# Reshaping a nanobody against a helix-turn-helix protein

Our target was a helix-turn-helix domain-containing protein from Bacillaceae: MSCKEEKLKQLGEKLKSLRKEKEVSLVEVGRSVDLSHNFLSEIERGKKEPSNNTLRLLSKYFDIDEDELFEIIDKVPLRAMELVEEHPELQKLLSQVKKKYGEDSNKINSVSQKIITMYQEFLDEED

Our starting binder was this nanobody: QVQLQESGGGLVQPGGSLRLSCAASGTISSTDLLGWYRQAPGKERELVASILGSTLPTYAESVEGRFTISRDNVKNTLYLQMNSLKPEDTAMYYCRDHNGKSWGQGTQVTVSS

Backbone model:
């Protein structure tokens, strides 16, 4: 079983667990997110990869952070993609970091740590 | 309001170890930026370690290699494993949820002969 197939099965198990906790059927979930119960069943069994929008709708239905679902299958979070697409200055910064350090994991980790630290400081100052 | 509660502090000899825990009264998003801070008497509060999600930790230079931050998303609990403790590590330790703007009450760590 490929790494991708294993991750899709983990996503399916997570979604099934959330559905069982909410005590709803696949039909009920399907009505709320406008998807067939057959398609949802295939997702729960790890046979289909849901689209980004499907993951977002399911996360809203189950009242969880959508990033949890993207993380399970190693997809770039939809929010991160949207932020980068909407902000050319971030696009240019990230492209430059990749161009300069893309082959150097230690440098990428160092840059990432500095970015996280600056964000921590920004969050703290908003108090 | 989600409340944070630290535990695991105490008195320990230099070279010893402690494990701090931070429990939440409610759900904290598994993707929140969480951290441990410390404040010694007369000093400003300083960052010790942070973790984004469950896998991307950062550490202050003074504790790197000795401290390990980790998170148990099932128990909704943040940990700080502190090894090779030094007198300079003596401080009140606080956990922080940066996204939820929550602080804990603190737990005292004292490293003394």

Numbering runs sequentially along each chain, without an antibody scheme. The structures and binding effects here were all computed, and none was measured.

Let's look at the site. The target offered an acidic patch at Asp65, Asp67 and Glu68, and a helix carrying Gln113, Ile116, Gln120 and Leu123 before ending in more acids: Asp124, Glu126 and Asp127.

The nanobody's CDR1 met the patch through Ser29, Ser30 and Thr31, while its Leu33 lay against the helix, alongside CDR2. In CDR3, Arg96, His98 and Lys101 reached the helix's acidic end. At each step, a script mutated the running best.

## Step 1: CDR1

T31S/L33V yielded a binder predicted to grip the target about as firmly as the starting design. Both side chains shrank, and the pose shifted. Position 31 lost its hold on the target's Asp65 and Asp67, and position 33 traded Ile116 and Gln120 for Leu123. New contacts from CDR2 may have compensated. We kept the starting design.

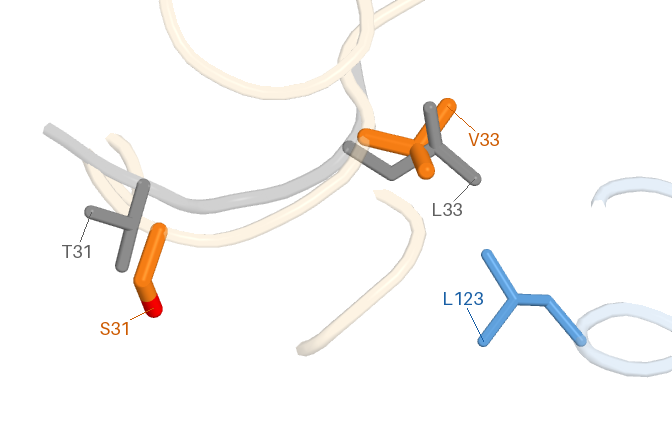
T31S/L33V near target Leu123, with the old binder laid onto the new pose; old side chains are gray, new ones orange and target residues blue. These views use one predicted model apiece and draw its polar contacts as dashes; the discussion ignores those that don't recur across predictions.

## Step 2: CDR1 and CDR2

With L33F/L52E, the binder was expected to bind less strongly. The binder's Leu33 had rested on target Ile116 and Gln120, and Leu52 had grazed Ile116. The variant could not be placed reliably, though a charge beside that hydrophobic residue was a plausible liability. Neither mutation stayed.

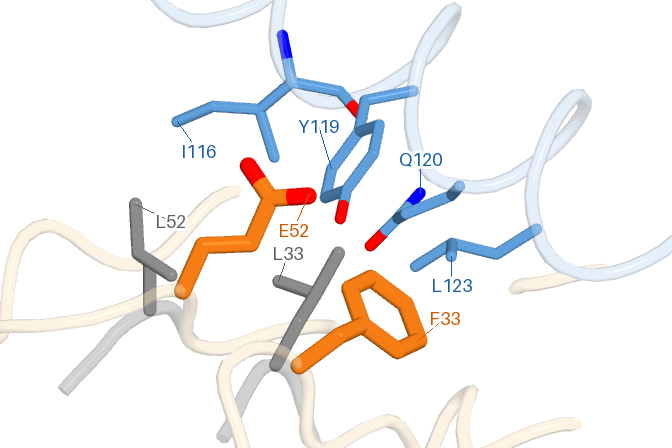
L33F/L52E laid onto the earlier pose, beside target Ile116, Tyr119, Gln120 and Leu123.

## Step 3: CDR1 and CDR3

Predicted binding after L33I/K101E deteriorated, and we dropped the pair. The binder's Lys101 had formed a salt bridge with target Glu126 and a hydrogen bond to the Leu123 backbone. Glutamate could supply neither, while isoleucine changed the branching at position 33. Without a trustworthy pose, the cause remained open.

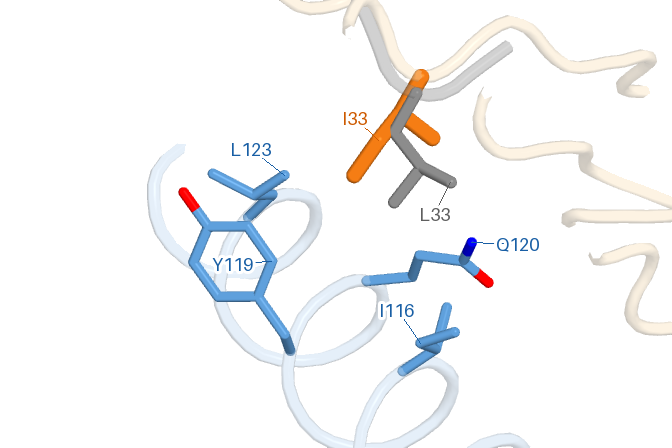
L33I beside target Ile116, Tyr119, Gln120 and Leu123.

## Step 4: CDR1 and CDR2

Judged against the running best, T31V/P57L conferred essentially no change in predicted binding. Valine lacked the hydroxyl with which Thr31 could bond to target Asp65, and Leu57 lost proline's faint touch on Gln113. Again the pose shifted, with the binder's Leu52 meeting Tyr119 and its Ser54 bonding to Glu68, perhaps offsetting the losses. The starting design remained.

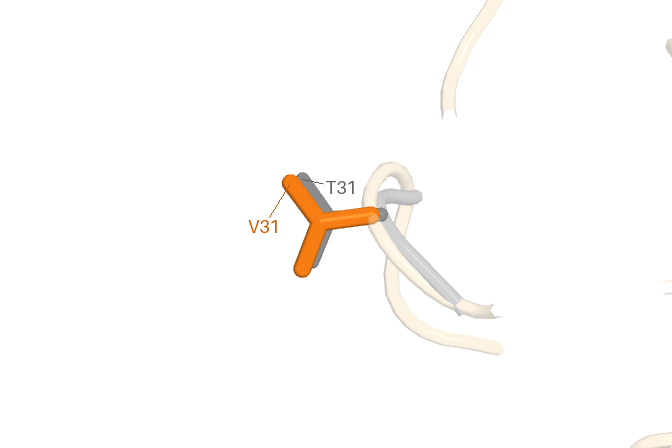
T31V with the old binder laid onto the new pose and no target residue close enough to draw.

## Step 5: CDR1 and CDR2

S29E/S50D yielded a binder predicted to grip less firmly, and was discarded. These serines had hydrogen-bonded to the target's Asp65 and Gln120, respectively. No dependable pose emerged, but adding acids opposite an acidic surface may have caused repulsion.

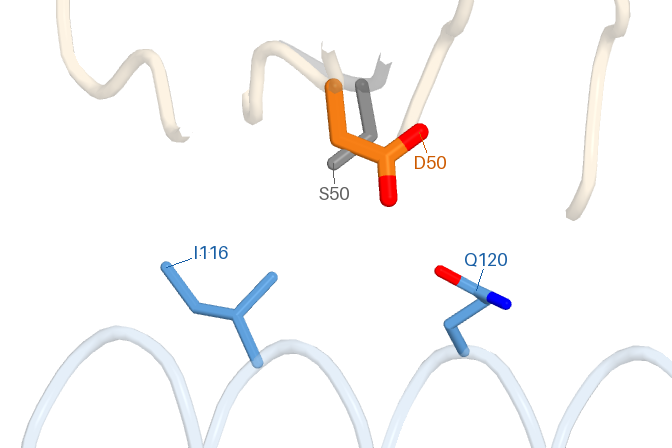
S50D beside target Ile116 and Gln120.

## Step 6: CDR1

Given S29H/T31H, the binder was expected to bind less strongly, so neither mutation survived. Both original residues had hydrogen-bonded to target Asp65. Histidine can donate such bonds too, but its ring may have fitted poorly; the pose was too uncertain to tell.

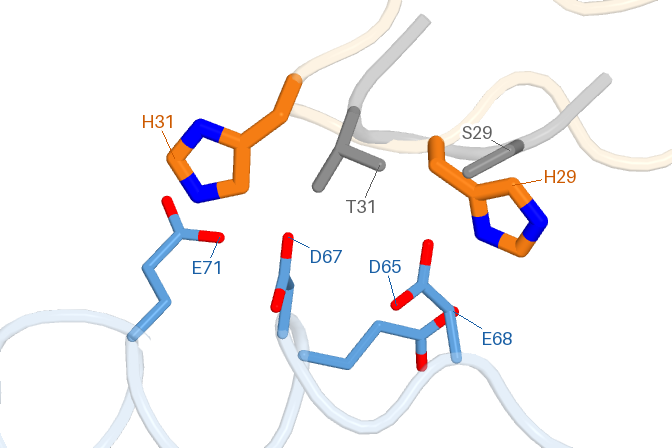
S29H/T31H beside target Asp65, Asp67, Glu68 and Glu71.

## Step 7: CDR3

Modelled binding after R96Y/K101D remained comparable. But notice what happened: the salt bridges to the target's Asp124, Glu126 and Asp127 vanished, and the nanobody adopted a different pose. Its Tyr96 lay against target Arg45, and its Asp101 brushed Lys16. The tie therefore said little about the original site, and we kept the starting design.

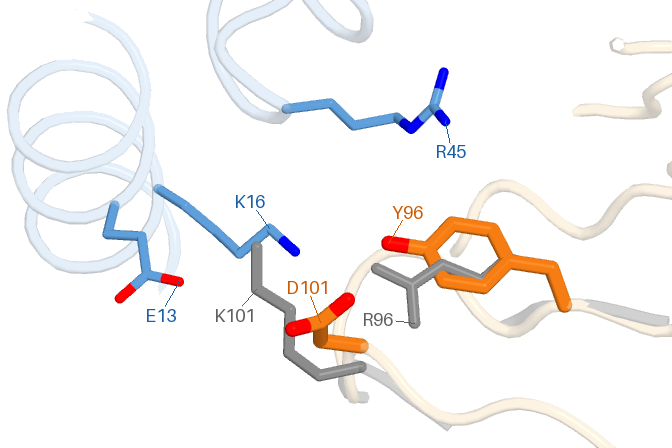
R96Y/K101D near target Glu13, Lys16 and Arg45, with the old binder laid onto the new pose.

## Step 8: CDR1 and CDR3

Against the running best, T27W/H98F conferred improved predicted binding, and was carried forward. Thr27 had made no lasting contact, whereas tryptophan spread across the target's Asp65, Asp67 and Glu68. Phe98 gave up histidine's hydrogen bond to Asp124 but lay against that residue and Gln120. The binder's Ser30 and Pro57 backbone gained bonds to Glu71 and Gln113, respectively, while Ser29 lost its bond. Broader packing plausibly helped, though neither mutation was tested alone.

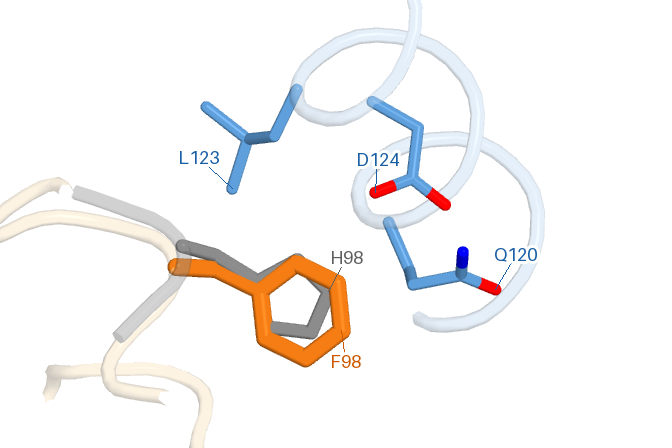
H98F beside target Gln120, Leu123 and Asp124.

## Step 9: CDR1 and CDR3

W27Y/F98L yielded a binder predicted to grip more firmly, which became the running best. Tyr27 still covered target Asp65 and Glu68, though not Asp67. Leu98 kept Gln120 and exchanged Asp124 for Leu123, a natural hydrophobic partner. The binder's framework Tyr37 also settled against Asp124. The gain may thus have come from the helix side.

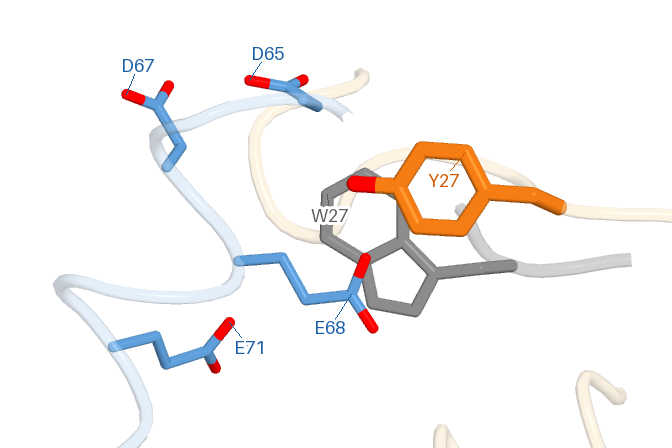
W27Y beside target Asp65, Asp67, Glu68 and Glu71.

## Step 10: CDR1 and CDR2

Carrying Y27T/S54R/P57T, the binder was expected to bind far less strongly, and was set aside. Thr27 no longer reached the acidic patch, and Arg54, like serine before it, found no steady partner. Position 57 kept its backbone bond to target Gln113, but the binder's Asn99 lost a bond to Tyr119. Removing the ring was a likely contributor.

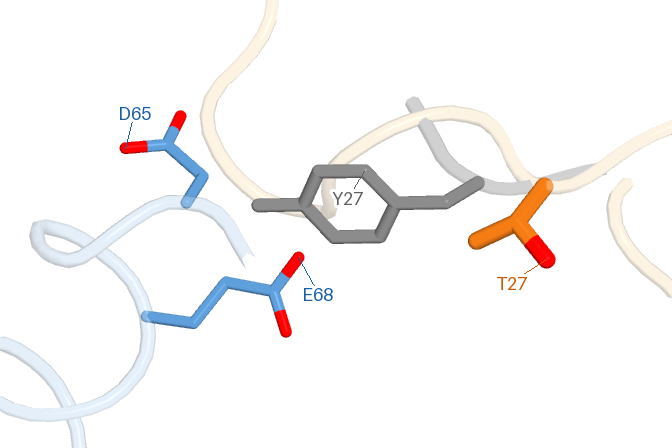
Y27T beside target Asp65 and Glu68.

## Step 11: CDR1 and CDR2

Predicted binding after Y27W/D32N/P57S improved, and we carried all three forward. Tryptophan recovered the contact with target Asp67. Position 32 made no steady contact either way, although removing its charge may have eased repulsion from the acidic target. Ser57 preserved the backbone bond to Gln113. We could not divide the credit.

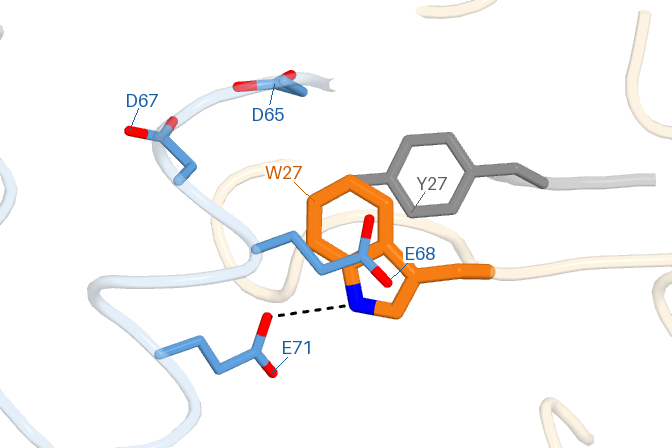
Y27W beside target Asp65, Asp67, Glu68 and Glu71.

## Step 12: CDR1 and CDR3

Compared with the running best, T31N/R96Y conferred greatly diminished predicted binding, and was dropped. Asn31 turned a glancing contact with target Asp67 into a hydrogen bond. But Tyr96 forfeited the salt bridges to Asp124 and Asp127, and packing by the binder's Tyr37 and Leu98 receded. This pose apparently depended on the arginine.

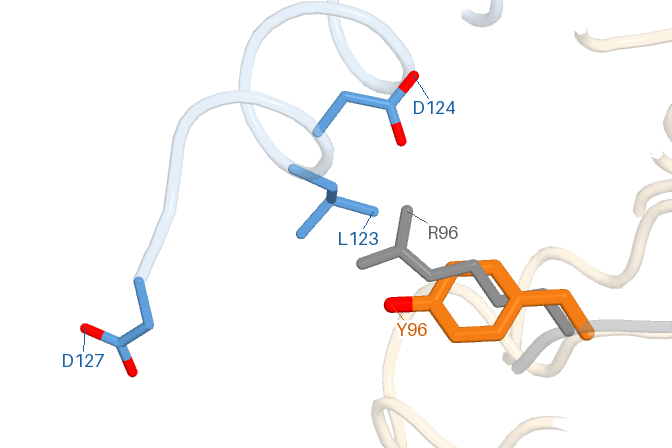
R96Y beside target Leu123, Asp124 and Asp127.

## Step 13: CDR1 and CDR2

S29Q/S30D/S57N yielded a binder predicted to grip far less firmly, so the serines stayed. The first two had only skimmed target Asp67 and Glu71, and the third had bonded to Gln113 through its backbone. The variant's placement was unreliable, but aspartate next to Glu71 could have been repelled.

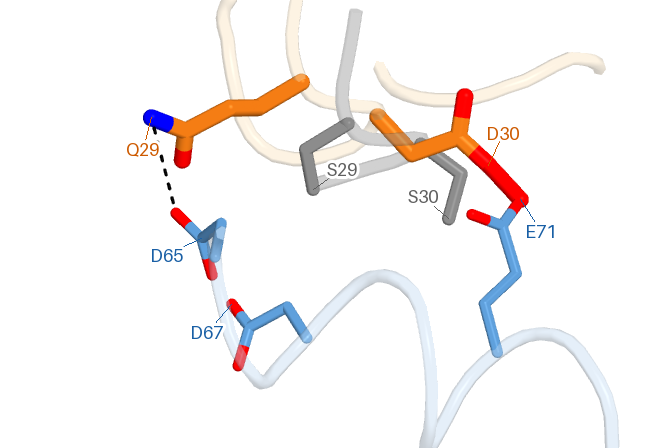
S29Q/S30D beside target Asp65, Asp67 and Glu71.

## Step 14: CDR1 and CDR2

With S30I/S57F, the binder was expected to bind less strongly, and we moved on without it. Ile30 gained packing and a backbone hydrogen bond with target Glu71. Phe57 kept the bond to Gln113, but its neighbour Thr58 lost contact there. These changes did not clearly explain the decline.

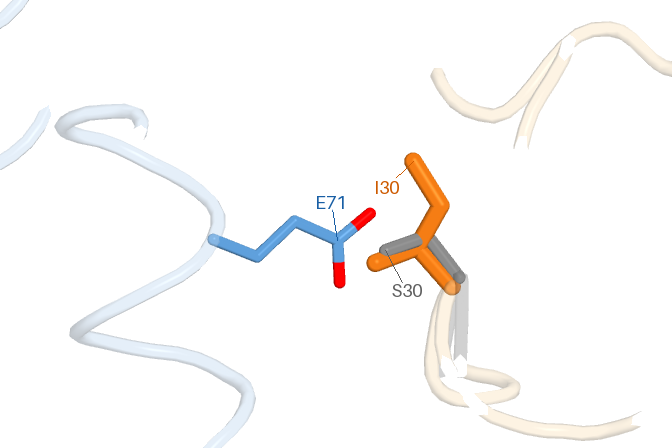
S30I beside target Glu71.

## Step 15: CDR1 and CDR3

Modelled binding after W27L/N99D/K101N deteriorated sharply, and none was kept. The mutations removed the ring over the acidic patch, the amide that had bonded to target Tyr119, and the charge that had paired with Glu126. Any of these could have mattered, and no credible pose was found.

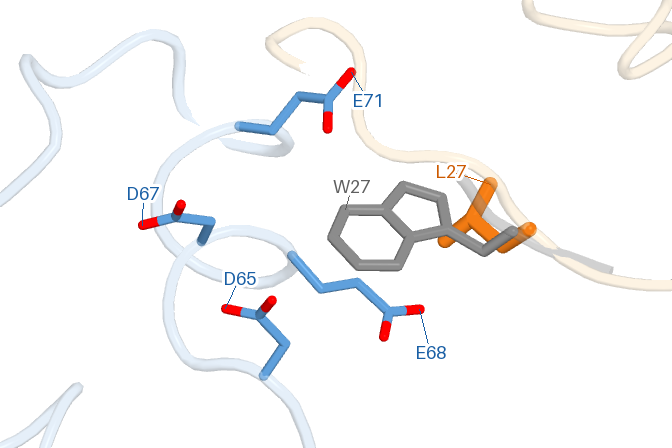
W27L laid onto the earlier pose, beside target Asp65, Asp67, Glu68 and Glu71.

## Step 16: CDR1 and CDR2

Judged against the running best, S29T/T58S conferred much weaker predicted binding, and was discarded. Thr29, like serine, only brushed the acidic patch. Thr58 had rested against target Gln113 and Ile116, whereas serine merely grazed Thr117. Even one methyl group, it seemed, could matter, although two mutations came together.

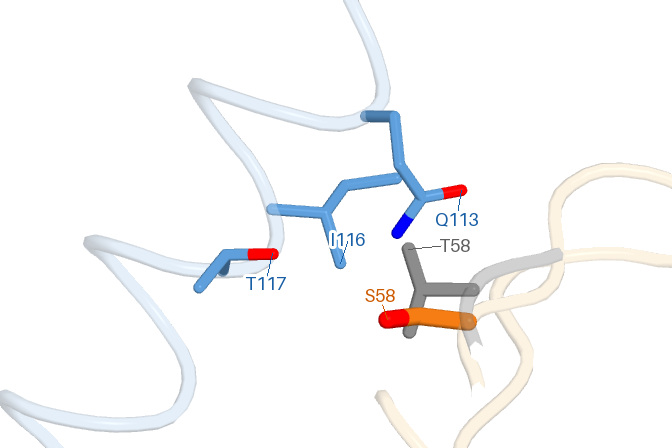
T58S beside target Gln113, Ile116 and Thr117.

## Step 17: CDR1 and CDR3

S29G/S30T/L98N yielded a binder predicted to grip far less firmly, and was not retained. Gly29 remained peripheral, while Thr30 and Thr31 gained hydrogen bonds to target Glu71 and Asp67, respectively. Asn98 still touched Leu123 but lost Gln120. Giving up leucine's nonpolar surface may have outweighed the new bonds.

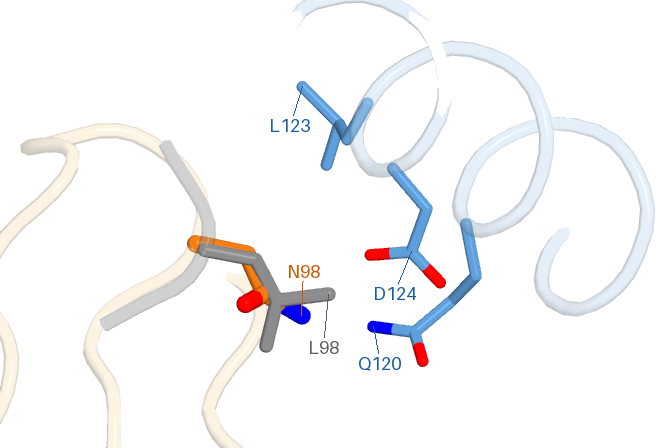
L98N beside target Gln120, Leu123 and Asp124.

## Step 18: CDR1 and CDR2

Given L33F/L52Y/L56V, the binder was expected to bind far less strongly, so the leucines stayed. Phe33 extended its reach to target Tyr119 and Leu123, Tyr52 remained on Ile116, and CDR1 gained contacts with Glu71. But Val56 lost leucine's close fit against Ser112 and Ile116, and the binder's Leu47, Thr58 and Leu98 all lost packing. The larger rings may have displaced their neighbours.

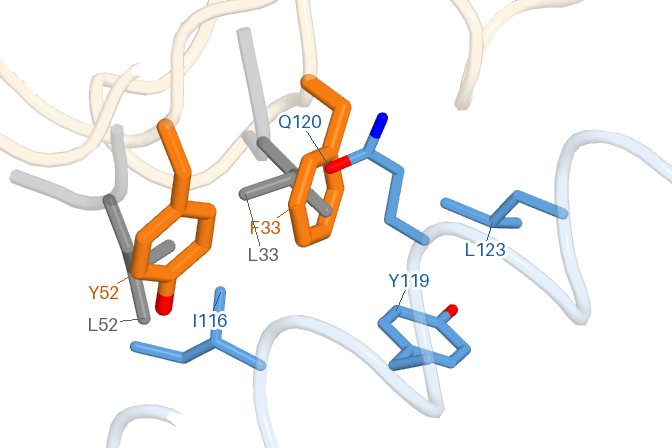
L33F/L52Y beside target Ile116, Tyr119, Gln120 and Leu123.

## Step 19: CDR1 and CDR3

Predicted binding after W27N/N99W deteriorated steeply, and the pair was dropped. It removed the ring covering target Asp65, Asp67 and Glu68, and put bulk where Asn99 had bonded to Tyr119. With no reliable pose, we could not separate the effects.

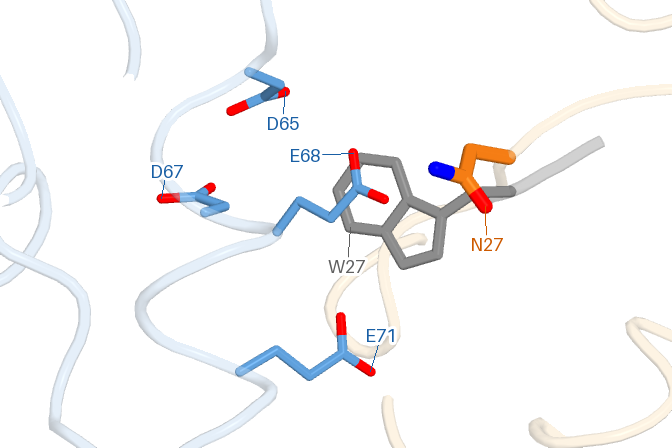
W27N laid onto the earlier pose, beside target Asp65, Asp67, Glu68 and Glu71.

## What the target favored

The overall best came from step 11: QVQLQESGGGLVQPGGSLRLSCAASGWISSTNLLGWYRQAPGKERELVASILGSTLSTYAESVEGRFTISRDNVKNTLYLQMNSLKPEDTAMYYCRDLNGKSWGQGTQVTVSS

It differed from the start by T27W/D32N/P57S/H98L and was predicted to bind far more strongly, with moderate confidence in the modelled interface.

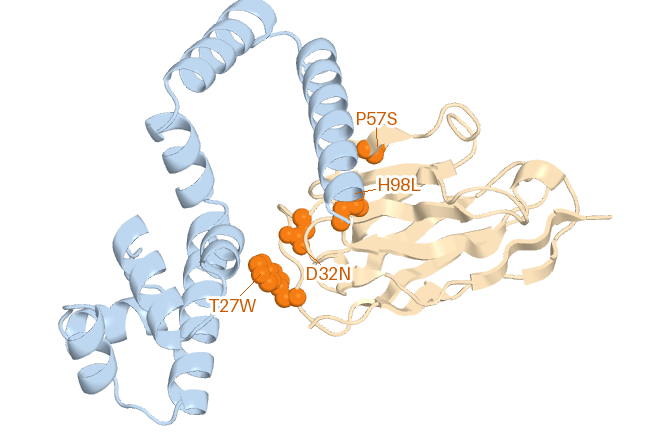
The final complex, with the target pale blue, the binder pale orange and side chains differing from the start as orange spheres.

So what did the predictions favor, remembering that mutations always came in groups? Over the target's acidic patch, they favored an aromatic ring at binder position 27, tryptophan or tyrosine. Along the helix, they favored leucines at binder positions 33, 47, 52, 56 and 98, plus Thr58, together covering the target from Ser112 to Leu123. At the acidic end, they favored positive charges, Arg96 and Lys101, with framework Tyr37 bonding to target Asp124. The binder's Asn99 bonded to Tyr119, while position 57 reached Gln113 through its backbone.

The predictions argued against adding acids at this site, removing the CDR3 charges, putting rings at positions 33 and 52, or trimming 56 and 58. Larger residues at 29 to 31 never featured in an improvement, and extra hydrogen bonds from that stretch did not make up for changes that cost packing or salt bridges along the helix.